Two-helix minibinder against the phage terminase small subunit: review of successive substitutions

The target is the small subunit of the *Escherichia* phage terminase, the motor that packages viral DNA; the sequence may cover only one of its domains. Every structure and every binding effect described here was computed, and none has been measured.

Target sequence: MITPAQQHWQNVMAQRAGRANEGVDHAARTAHEEVLYRLRLAQARLKGVQARSAKAAIKKELLPDFSGWIEGTLEADGGQQDEVIATLMVWAIDCGDLPLALRIGAYVVRHNLIMPDNFGRTAATVLTEQICNPVLTQAGADAD

The binder is an 80-residue minibinder whose two helices both face the target.

Starting design: EKERERKRRREKRKRKEEKELERLLRNFERAKRRLKFRIKETYKNLPPDEREKAEKKYKYMRKIFDLLEEILRAILRRLR

A model of the two together, with the target as the first chain:
Amino acid sequence: MITPAQQHWQNVMAQRAGRANEGVDHAARTAHEEVLYRLRLAQARLKGVQARSAKAAIKKELLPDFSGWIEGTLEADGGQQDEVIATLMVWAIDCGDLPLALRIGAYVVRHNLIMPDNFGRTAATVLTEQICNPVLTQAGADAD
Amino acid sequence: EKERERKRRREKRKRKEEKELERLLRNFERAKRRLKFRIKETYKNLPPDEREKAEKKYKYMRKIFDLLEEILRAILRRLR
């Protein structure tokens, strides 16, 4: 759990990270290491949970703690490789938060970020299989 | 020799992926047109409170379709 001040700091640091093309920004690098550490702790917690629905509930509980990093990263639109933002795209999908998943997904696709996928799937494949196909199936069912 | 075969397999996979993305775009364009038609019918036949609810659902789905189309077109541009 992180405070509103920490959320704001993460937002600012994510933006600085995105805007530091070739320059060294030690504070932004430290902030990225901190958010990645928090992601690793969350992943370790999830590893001990077997039920997919229980995992999704935990991801939904934890996603707000990353909102500063997400919004700052998307705002800066820097495009550097970032395991955190790529993983959070998948978490948003798993939670059924399609607007968030697609906002992050647009960024990931636009900048060709590497996905943290055990099967080596691209962002395009993940978005197609996990969002496009189900949305089209649901749209067909609703029209009926 | 092996490098040439690996390149041929990558190009075949890329063309297959491009064809699948084009199919998805056509499906989303068709779904979006059906949604527009259904909204027109809905306005004619609903009480005001139900009309507002249907309009909110339409705006949400339209937002999702627009975002997905944008993403799919960006992927397709990269493949071409």
């Amino acid at each position: 759990m992180i405070t509103p001040a920490q959320q704001h700091w993460q937002n600012v640091m994510a933006q600085r990270a995105g805007r530091a093309n070739e320059g060294v920004d030690h504070a932004a690098r430290t902030a990225h290491e901190e958010v990645l550490y928090r992601l690793r702790l969350a992943q370790a917690r999830l590893k001990g949970v077997q039920a997919r629905s229980a995992k999704a509930a935990i991801k939904k509980e934890l996603l707000p703690d990353f909102s500063g990093w997400i919004e700052g990263t998307l705002e800066a639109d820097g495009g550097q490789q970032d395991e955190v933002i790529a993983t959070l795209m998948v978490w948003a999908i798993d939670c059924g938060d399609l607007p968030l998943a697609l906002r992050i997904g647009a960024y990931v696709v636009r900048h060709n970020l590497i996905m943290p996928d055990n099967f080596g799937r691209t962002a395009a494949t993940v978005l197609t299989e996990q969002i496009c196909n189900p949305v089209l199936t649901q749209a067909g069912a609703d029209a009926d | 020799e092996k490098e040439r075969e690996r390149k041929r397999r990558r190009e075949k996979r890329k063309r297959k992926e491009e064809k699948e993305l084009e199919r998805l775009l056509r499906n989303f364009e068709r779904a979006k047109r059906r949604l527009k038609f259904r909204i027109k019918e809905t306005y004619k036949n609903l009480p005001p409170d139900e009309r507002e609810k249907a309009e909110k659902k339409y705006k949400y789905m339209r937002k999702i379709f627009d975002l997905l189309e944008e993403i799919l077109r960006a992927i397709l541009r990269r493949l071409r």

The site is largely greasy. The target offers L98, P99, L102, A106, V109, A124, I131, C132, V135 and L136 from its helices, with a more polar loop, G140 to A143, at one edge. In the starting model, binder helix 2 supplied most of the contact: Y60 lay on P99, I64 on L98, P99, L102 and V135, L68 on L102, I131 and V135, I71 on L102, A106 and V109, and I75 on V109 and A124. From helix 1, F28 covered C132, V135 and L136. Polar contacts sat at the margins, where K57 formed a salt bridge with the target's D142, and the side chains of R38 and R78 hydrogen-bonded to the backbone of A143 and V109. This design was the first current lead.

1. The first mutant carried D49G, in helix 2 of the binder. It was predicted to bind about as well as the starting design, which stayed the current lead. Neither D49 nor G49 had a steady contact with the target, which probably explains the small effect. Two contacts elsewhere did disappear, the K57 salt bridge with D142 and the packing of I64 on V135, without a visible predicted cost.

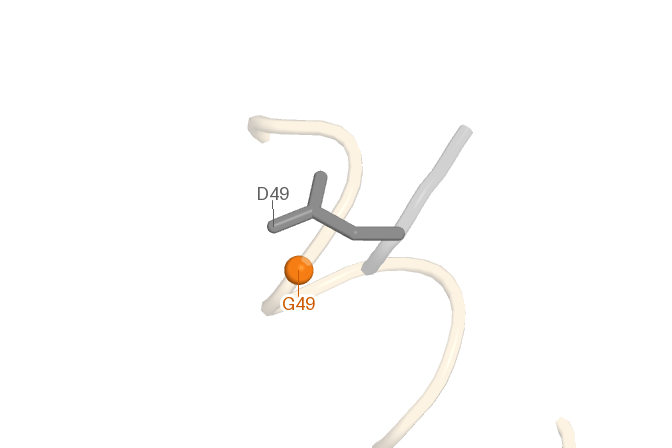
Close-up of D49G, with the old side chain in gray and the new one in orange; target residues are blue in these views, but none is close enough to be drawn here. Throughout, dashed lines are the polar contacts of just the one model drawn; the text counts only contacts that most of the models share.

2. Next came L21I, in helix 1. This mutant was a better predicted binder than the starting design and became the current lead. L21 had made no steady contact, and I21 only grazed the target's T128. The two side chains are equally greasy and equal in size, so the contacts explain little of the gain.

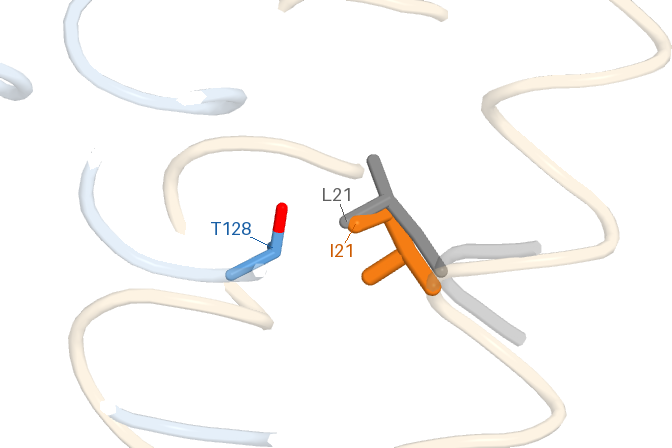
Close-up of L21I beside target residue T128.

3. Two helix 2 substitutions were then made together, Y60L and L72I. The pair is expected to hurt badly, and the current lead did not change. Y60 had rested on the target's P99 and L72 on C132, but the model found no placement of the mutant that could be trusted, so there are no new contacts to compare. Y60L removes an aromatic ring, whereas L72I only changes the shape of a greasy side chain. Which of them did the damage cannot be told from this mutant.

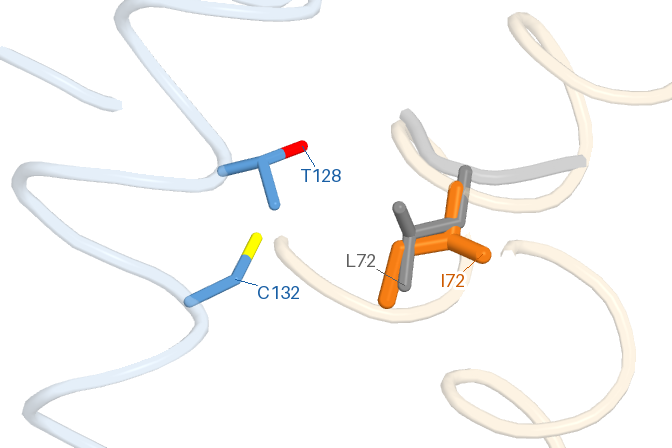
Close-up of L72I near target residues T128 and C132.

4. The following mutant combined L24Y in helix 1 with R78Q near the end of helix 2. It was a better predicted binder and replaced the current lead. L24 had touched T128 and C132 on the target; Y24 kept both, reached N133 and L136 as well, and hydrogen-bonded to N133. Q78 kept the side-chain hydrogen bond to the backbone of V109 but gave up R78's packing on N112. The larger, partly polar tyrosine plausibly suits this mixed patch, though the pair was tested only together and the credit cannot be divided.

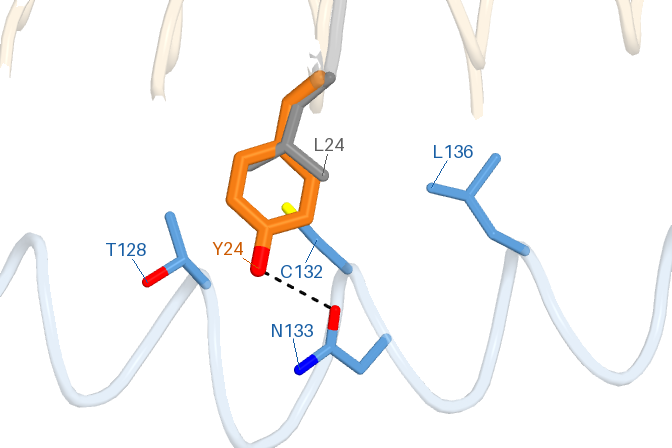
Close-up of L24Y among target residues T128, C132, N133 and L136.

5. R34K was a substitution in helix 1, beside the target's polar loop. The mutant was predicted to perform about the same as the current lead, which was kept. R34 had made only light contact with G140 and A143, and K34 made similarly light contact with G140 and A141. Both side chains are positively charged, which may be why so little changed. Nearby, R38 lost its hydrogen bond to the backbone of D142 and its packing on A143, again with no clear predicted penalty.

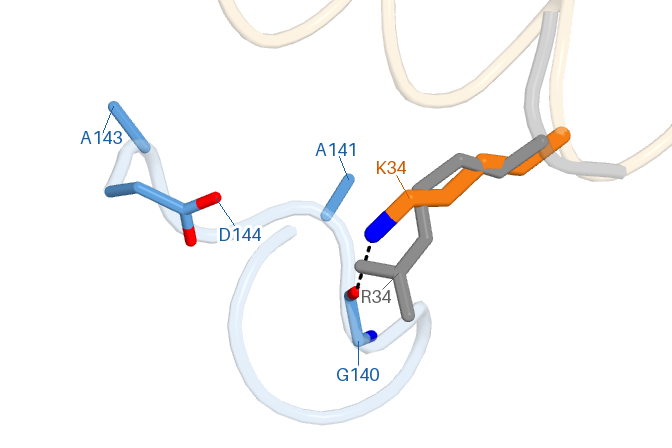
Close-up of R34K beside target residues G140, A141, A143 and D144.

6. Y24Q returned to position 24 in helix 1. It made a far poorer predicted binder, and the current lead stood. Y24 had packed against T128, C132, N133 and L136; Q24 lost all of that packing while keeping a hydrogen bond to N133. Q78 gained contacts with V109 and the backbone of R110, evidently without making up the difference. The likely reason is the loss of the aromatic ring, since the hydrogen bond alone did not hold the prediction up.

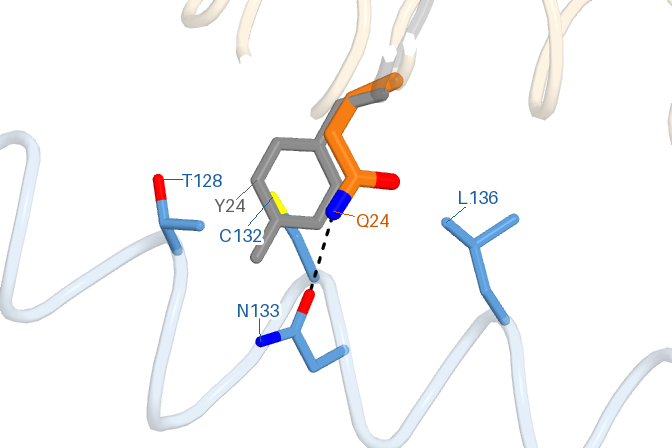
Close-up of Y24Q among target residues T128, C132, N133 and L136.

7. I75Y changed a greasy residue in helix 2 that faces V109 and A124 of the target. The mutant came out level with the current lead, so nothing was carried forward. Y75 packed on the same two residues as I75, which suggests that this spot can take an aromatic side chain as well as an aliphatic one. Other contacts shifted in both directions: E17 gained hydrogen bonds to T122 and T125, and F65 reached L136, while F28 and L68 both left V135 and L72 left C132.

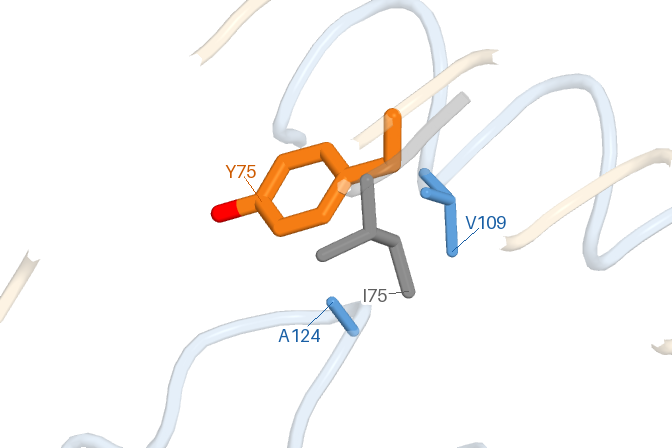
Close-up of I75Y against target residues V109 and A124.

8. With R34E, position 34 in helix 1 was given the opposite charge. The prediction again barely moved, and the current lead remained in place. The light contacts of R34 with G140 and A143 vanished, and E34 made no steady contact of its own. Since neither R34K nor R34E mattered much, the charge at this position probably counts for little.

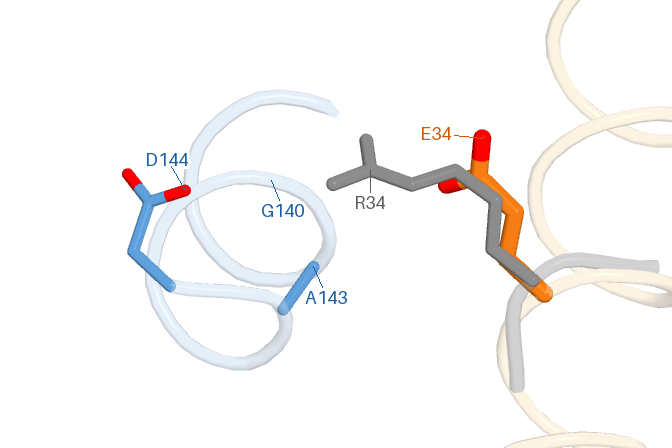
Close-up of R34E beside target residues G140, A143 and D144.

9. This mutant paired K57N with Q78D, both in helix 2. It was a poorer predicted binder than the current lead, which was retained. N57 no longer formed the salt bridge with the target's D142, and D78 exchanged the hydrogen bond to the backbone of V109 for light contact with V109 and N112. I71 gained packing on V109. The loss at position 78 may have contributed, but the two substitutions were not separated; the salt bridge had already disappeared in the D49G mutant without apparent harm.

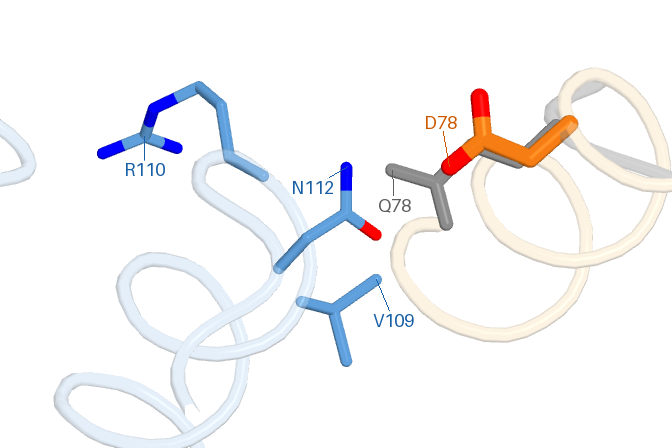
Close-up of Q78D near target residues V109, R110 and N112.

10. F28L and A31V were introduced together on helix 1, where it faces L136. The double mutant was predicted to be on a par with the current lead and was not adopted. L28 kept L136 but lost C132 and V135, while V31 packed firmly on L136 and A139, which A31 had only brushed. One side chain shrank and its neighbor grew, so the two changes may have offset each other. Elsewhere, L68 gained C132, Y24 lost L136, I64 lost V135, and the K57 salt bridge was gone.

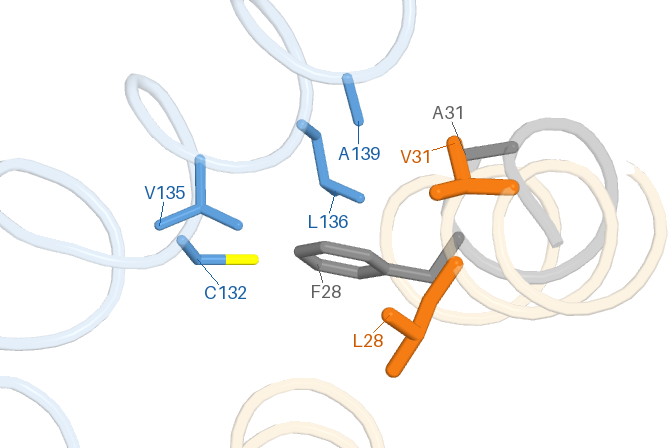
Close-up of F28L and A31V with target residues C132, V135, L136 and A139.

11. Y24N tried another small polar residue at position 24. It is expected to hurt severely, so the current lead was left alone. N24 still packed on C132 and L136 but lost T128, N133 and the hydrogen bond to N133. Y24Q had kept that hydrogen bond and lost the packing, yet it fell just as heavily. What the two replacements share is the missing aromatic ring, the likeliest common cause.

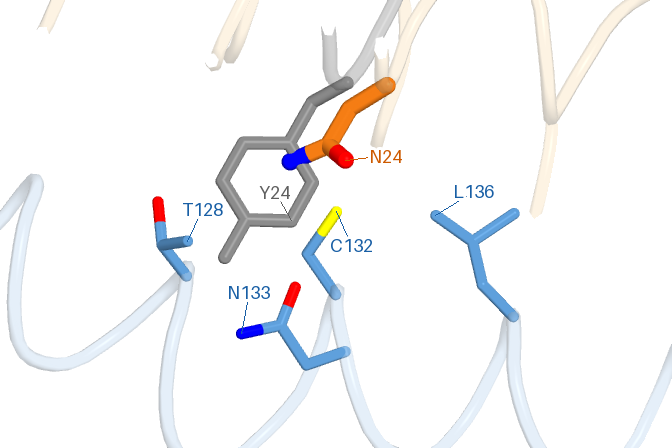
Close-up of Y24N among target residues T128, C132, N133 and L136.

12. K57M and F65W were made together in helix 2. The mutant was a far poorer predicted binder, and the current lead held. M57 made no steady contact in place of the salt bridge with D142. W65 packed on V135 and A139 of the target just as F65 had, I71 gained V109, and R38 lost its hydrogen bond to the backbone of D142. These contacts do not account for so large a drop, nor do they show which substitution was responsible.

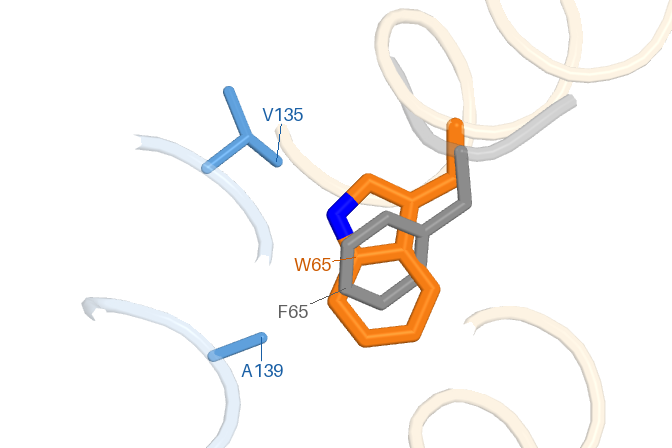
Close-up of F65W against target residues V135 and A139.

13. L68W placed a much larger side chain in the middle of helix 2. The prediction collapsed, and the current lead was unchanged. L68 had packed against L102, I131 and V135 of the target, whereas the tryptophan mutant gave no dependable placement. Its bulk is the probable problem, as the position is enclosed by greasy target residues.

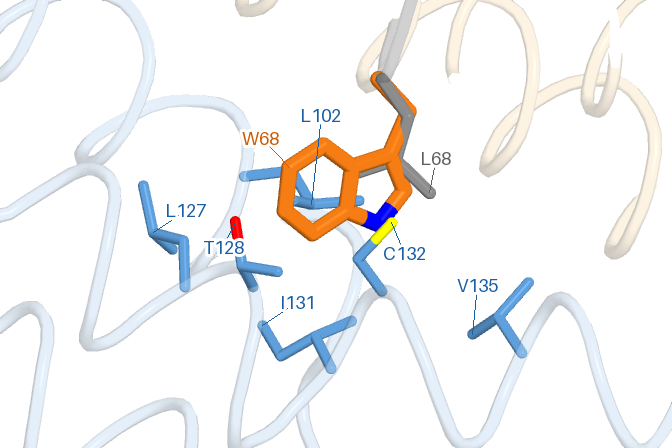
Close-up of L68W with target residues L102, L127, T128, I131, C132 and V135.

14. F65P put a proline within helix 2. This, too, was a far poorer predicted binder, and it was set aside. F65 had covered V135 and A139 on the target; with P65, the model offered no reliable placement. Proline disrupts helices and also removes the aromatic ring, so either effect could lie behind the result.

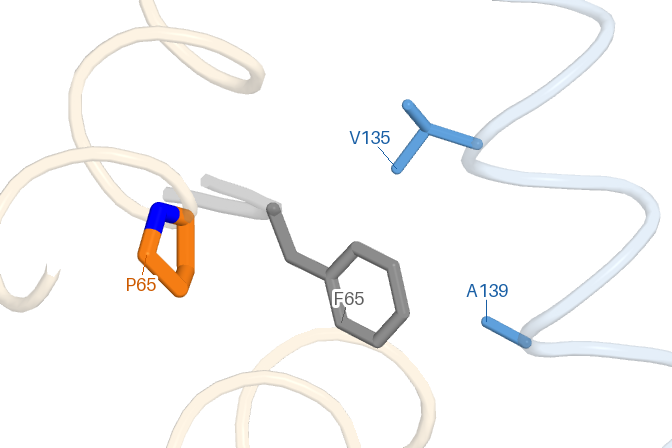
Close-up of F65P near target residues V135 and A139.

15. I71K introduced a positive charge on the face of helix 2 that meets L102 and A106. The mutant is expected to bind far less well, and the current lead was kept. I71 had packed on those two target residues, but no trustworthy pose emerged for K71. A charged side chain is a poor match for such greasy surroundings, which is the likely explanation.

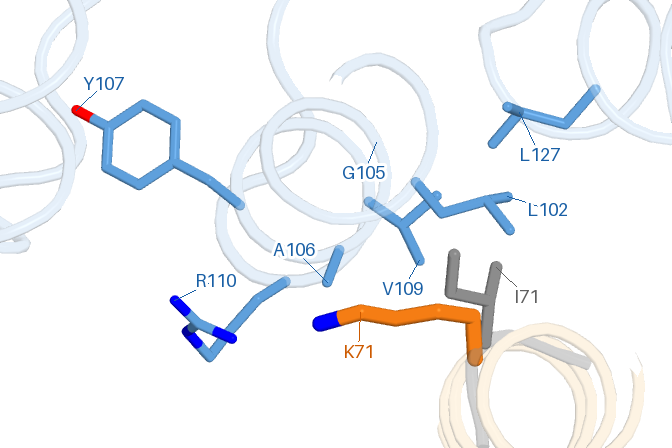
Close-up of I71K, laid onto the earlier design's pose, with target residues L102, G105, A106, Y107, V109, R110 and L127.

16. F65W was then made on its own. It was a poorer predicted binder, though the fall was smaller than for K57M and F65W together, and the current lead stayed. W65 again packed on V135 and A139, while I64 lost its contact with V135. The greater size of tryptophan may fit less comfortably here, but the contacts give only weak support for that.

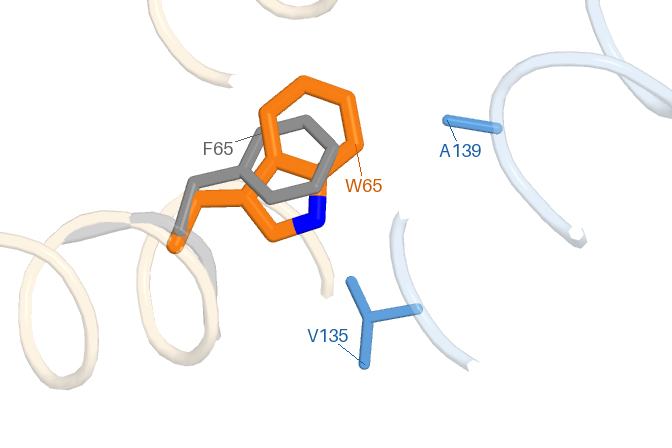
Close-up of F65W, made alone, against target residues V135 and A139.

17. L67D exchanged a greasy residue in helix 2 for an acidic one. The mutant was a better predicted binder and became the current lead. D67 stayed against L102 of the target, as L67 had been. I71 gained V109, and the K57 salt bridge with D142 was lost. The contacts do not explain the improvement: I71 had made the same gain in two mutants that fared worse.

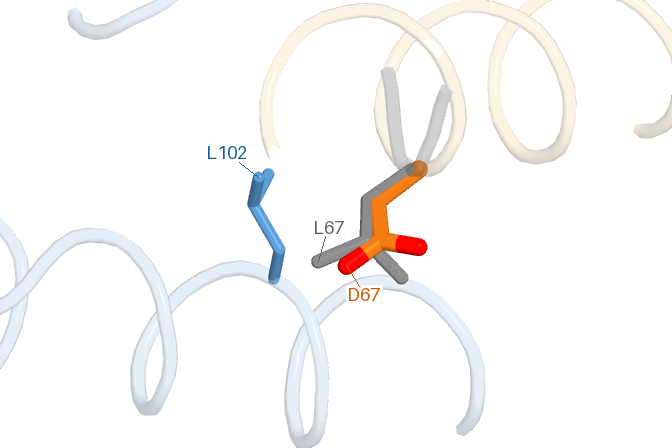
Close-up of L67D beside target residue L102.

The last lead is the best design overall, combining L21I, L24Y, R78Q and L67D, and it is predicted to be a far better binder than the starting design.

Final design: EKERERKRRREKRKRKEEKEIERYLRNFERAKRRLKFRIKETYKNLPPDEREKAEKKYKYMRKIFDDLEEILRAILRQLR

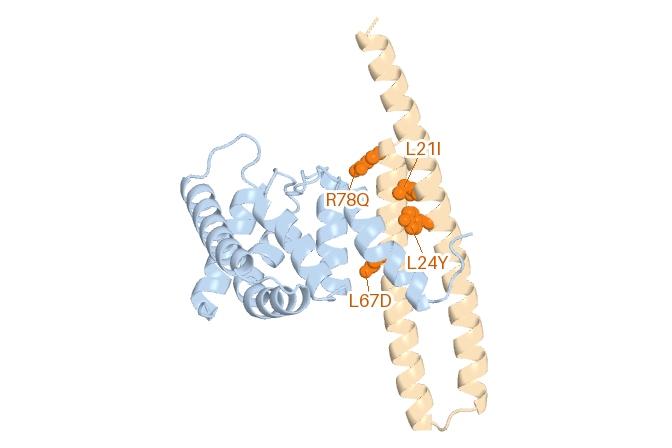
The whole final complex, with the target in pale blue, the binder in pale orange, and the side chains that differ from the start as orange spheres.

What this target wants, as far as the predictions go, is a greasy helix 2 that fits closely, supported by an aromatic residue on helix 1. Position 24 is best served by tyrosine, which covers T128, C132, N133 and L136; glutamine and asparagine both failed there in the model. At position 68 the predictions favor leucine over tryptophan, against L102, I131 and V135. Position 71 needs a greasy side chain facing L102 and A106, and lysine should be avoided. Phenylalanine is preferred at 65, where tryptophan is expected to cost something and proline a great deal. Y60 and L72 are best left together, since changing both was predicted to be ruinous and neither was tested alone.

Other positions leave more room. Isoleucine and tyrosine look interchangeable at 75, and position 34 tolerated either charge. F28L with A31V was neutral as a pair, which says nothing firm about either alone. Aspartate is favored at 67 and isoleucine at 21, although the contacts explain neither preference. Glutamine at 78 keeps a hydrogen bond to the backbone of V109, but its own contribution is unproven because it arrived with Y24. The K57 salt bridge with D142 seems dispensable, as it vanished from several models without a penalty, including the one that gave the final design. Replacing the lysine itself was tried only alongside other substitutions, so keeping it is the cautious choice.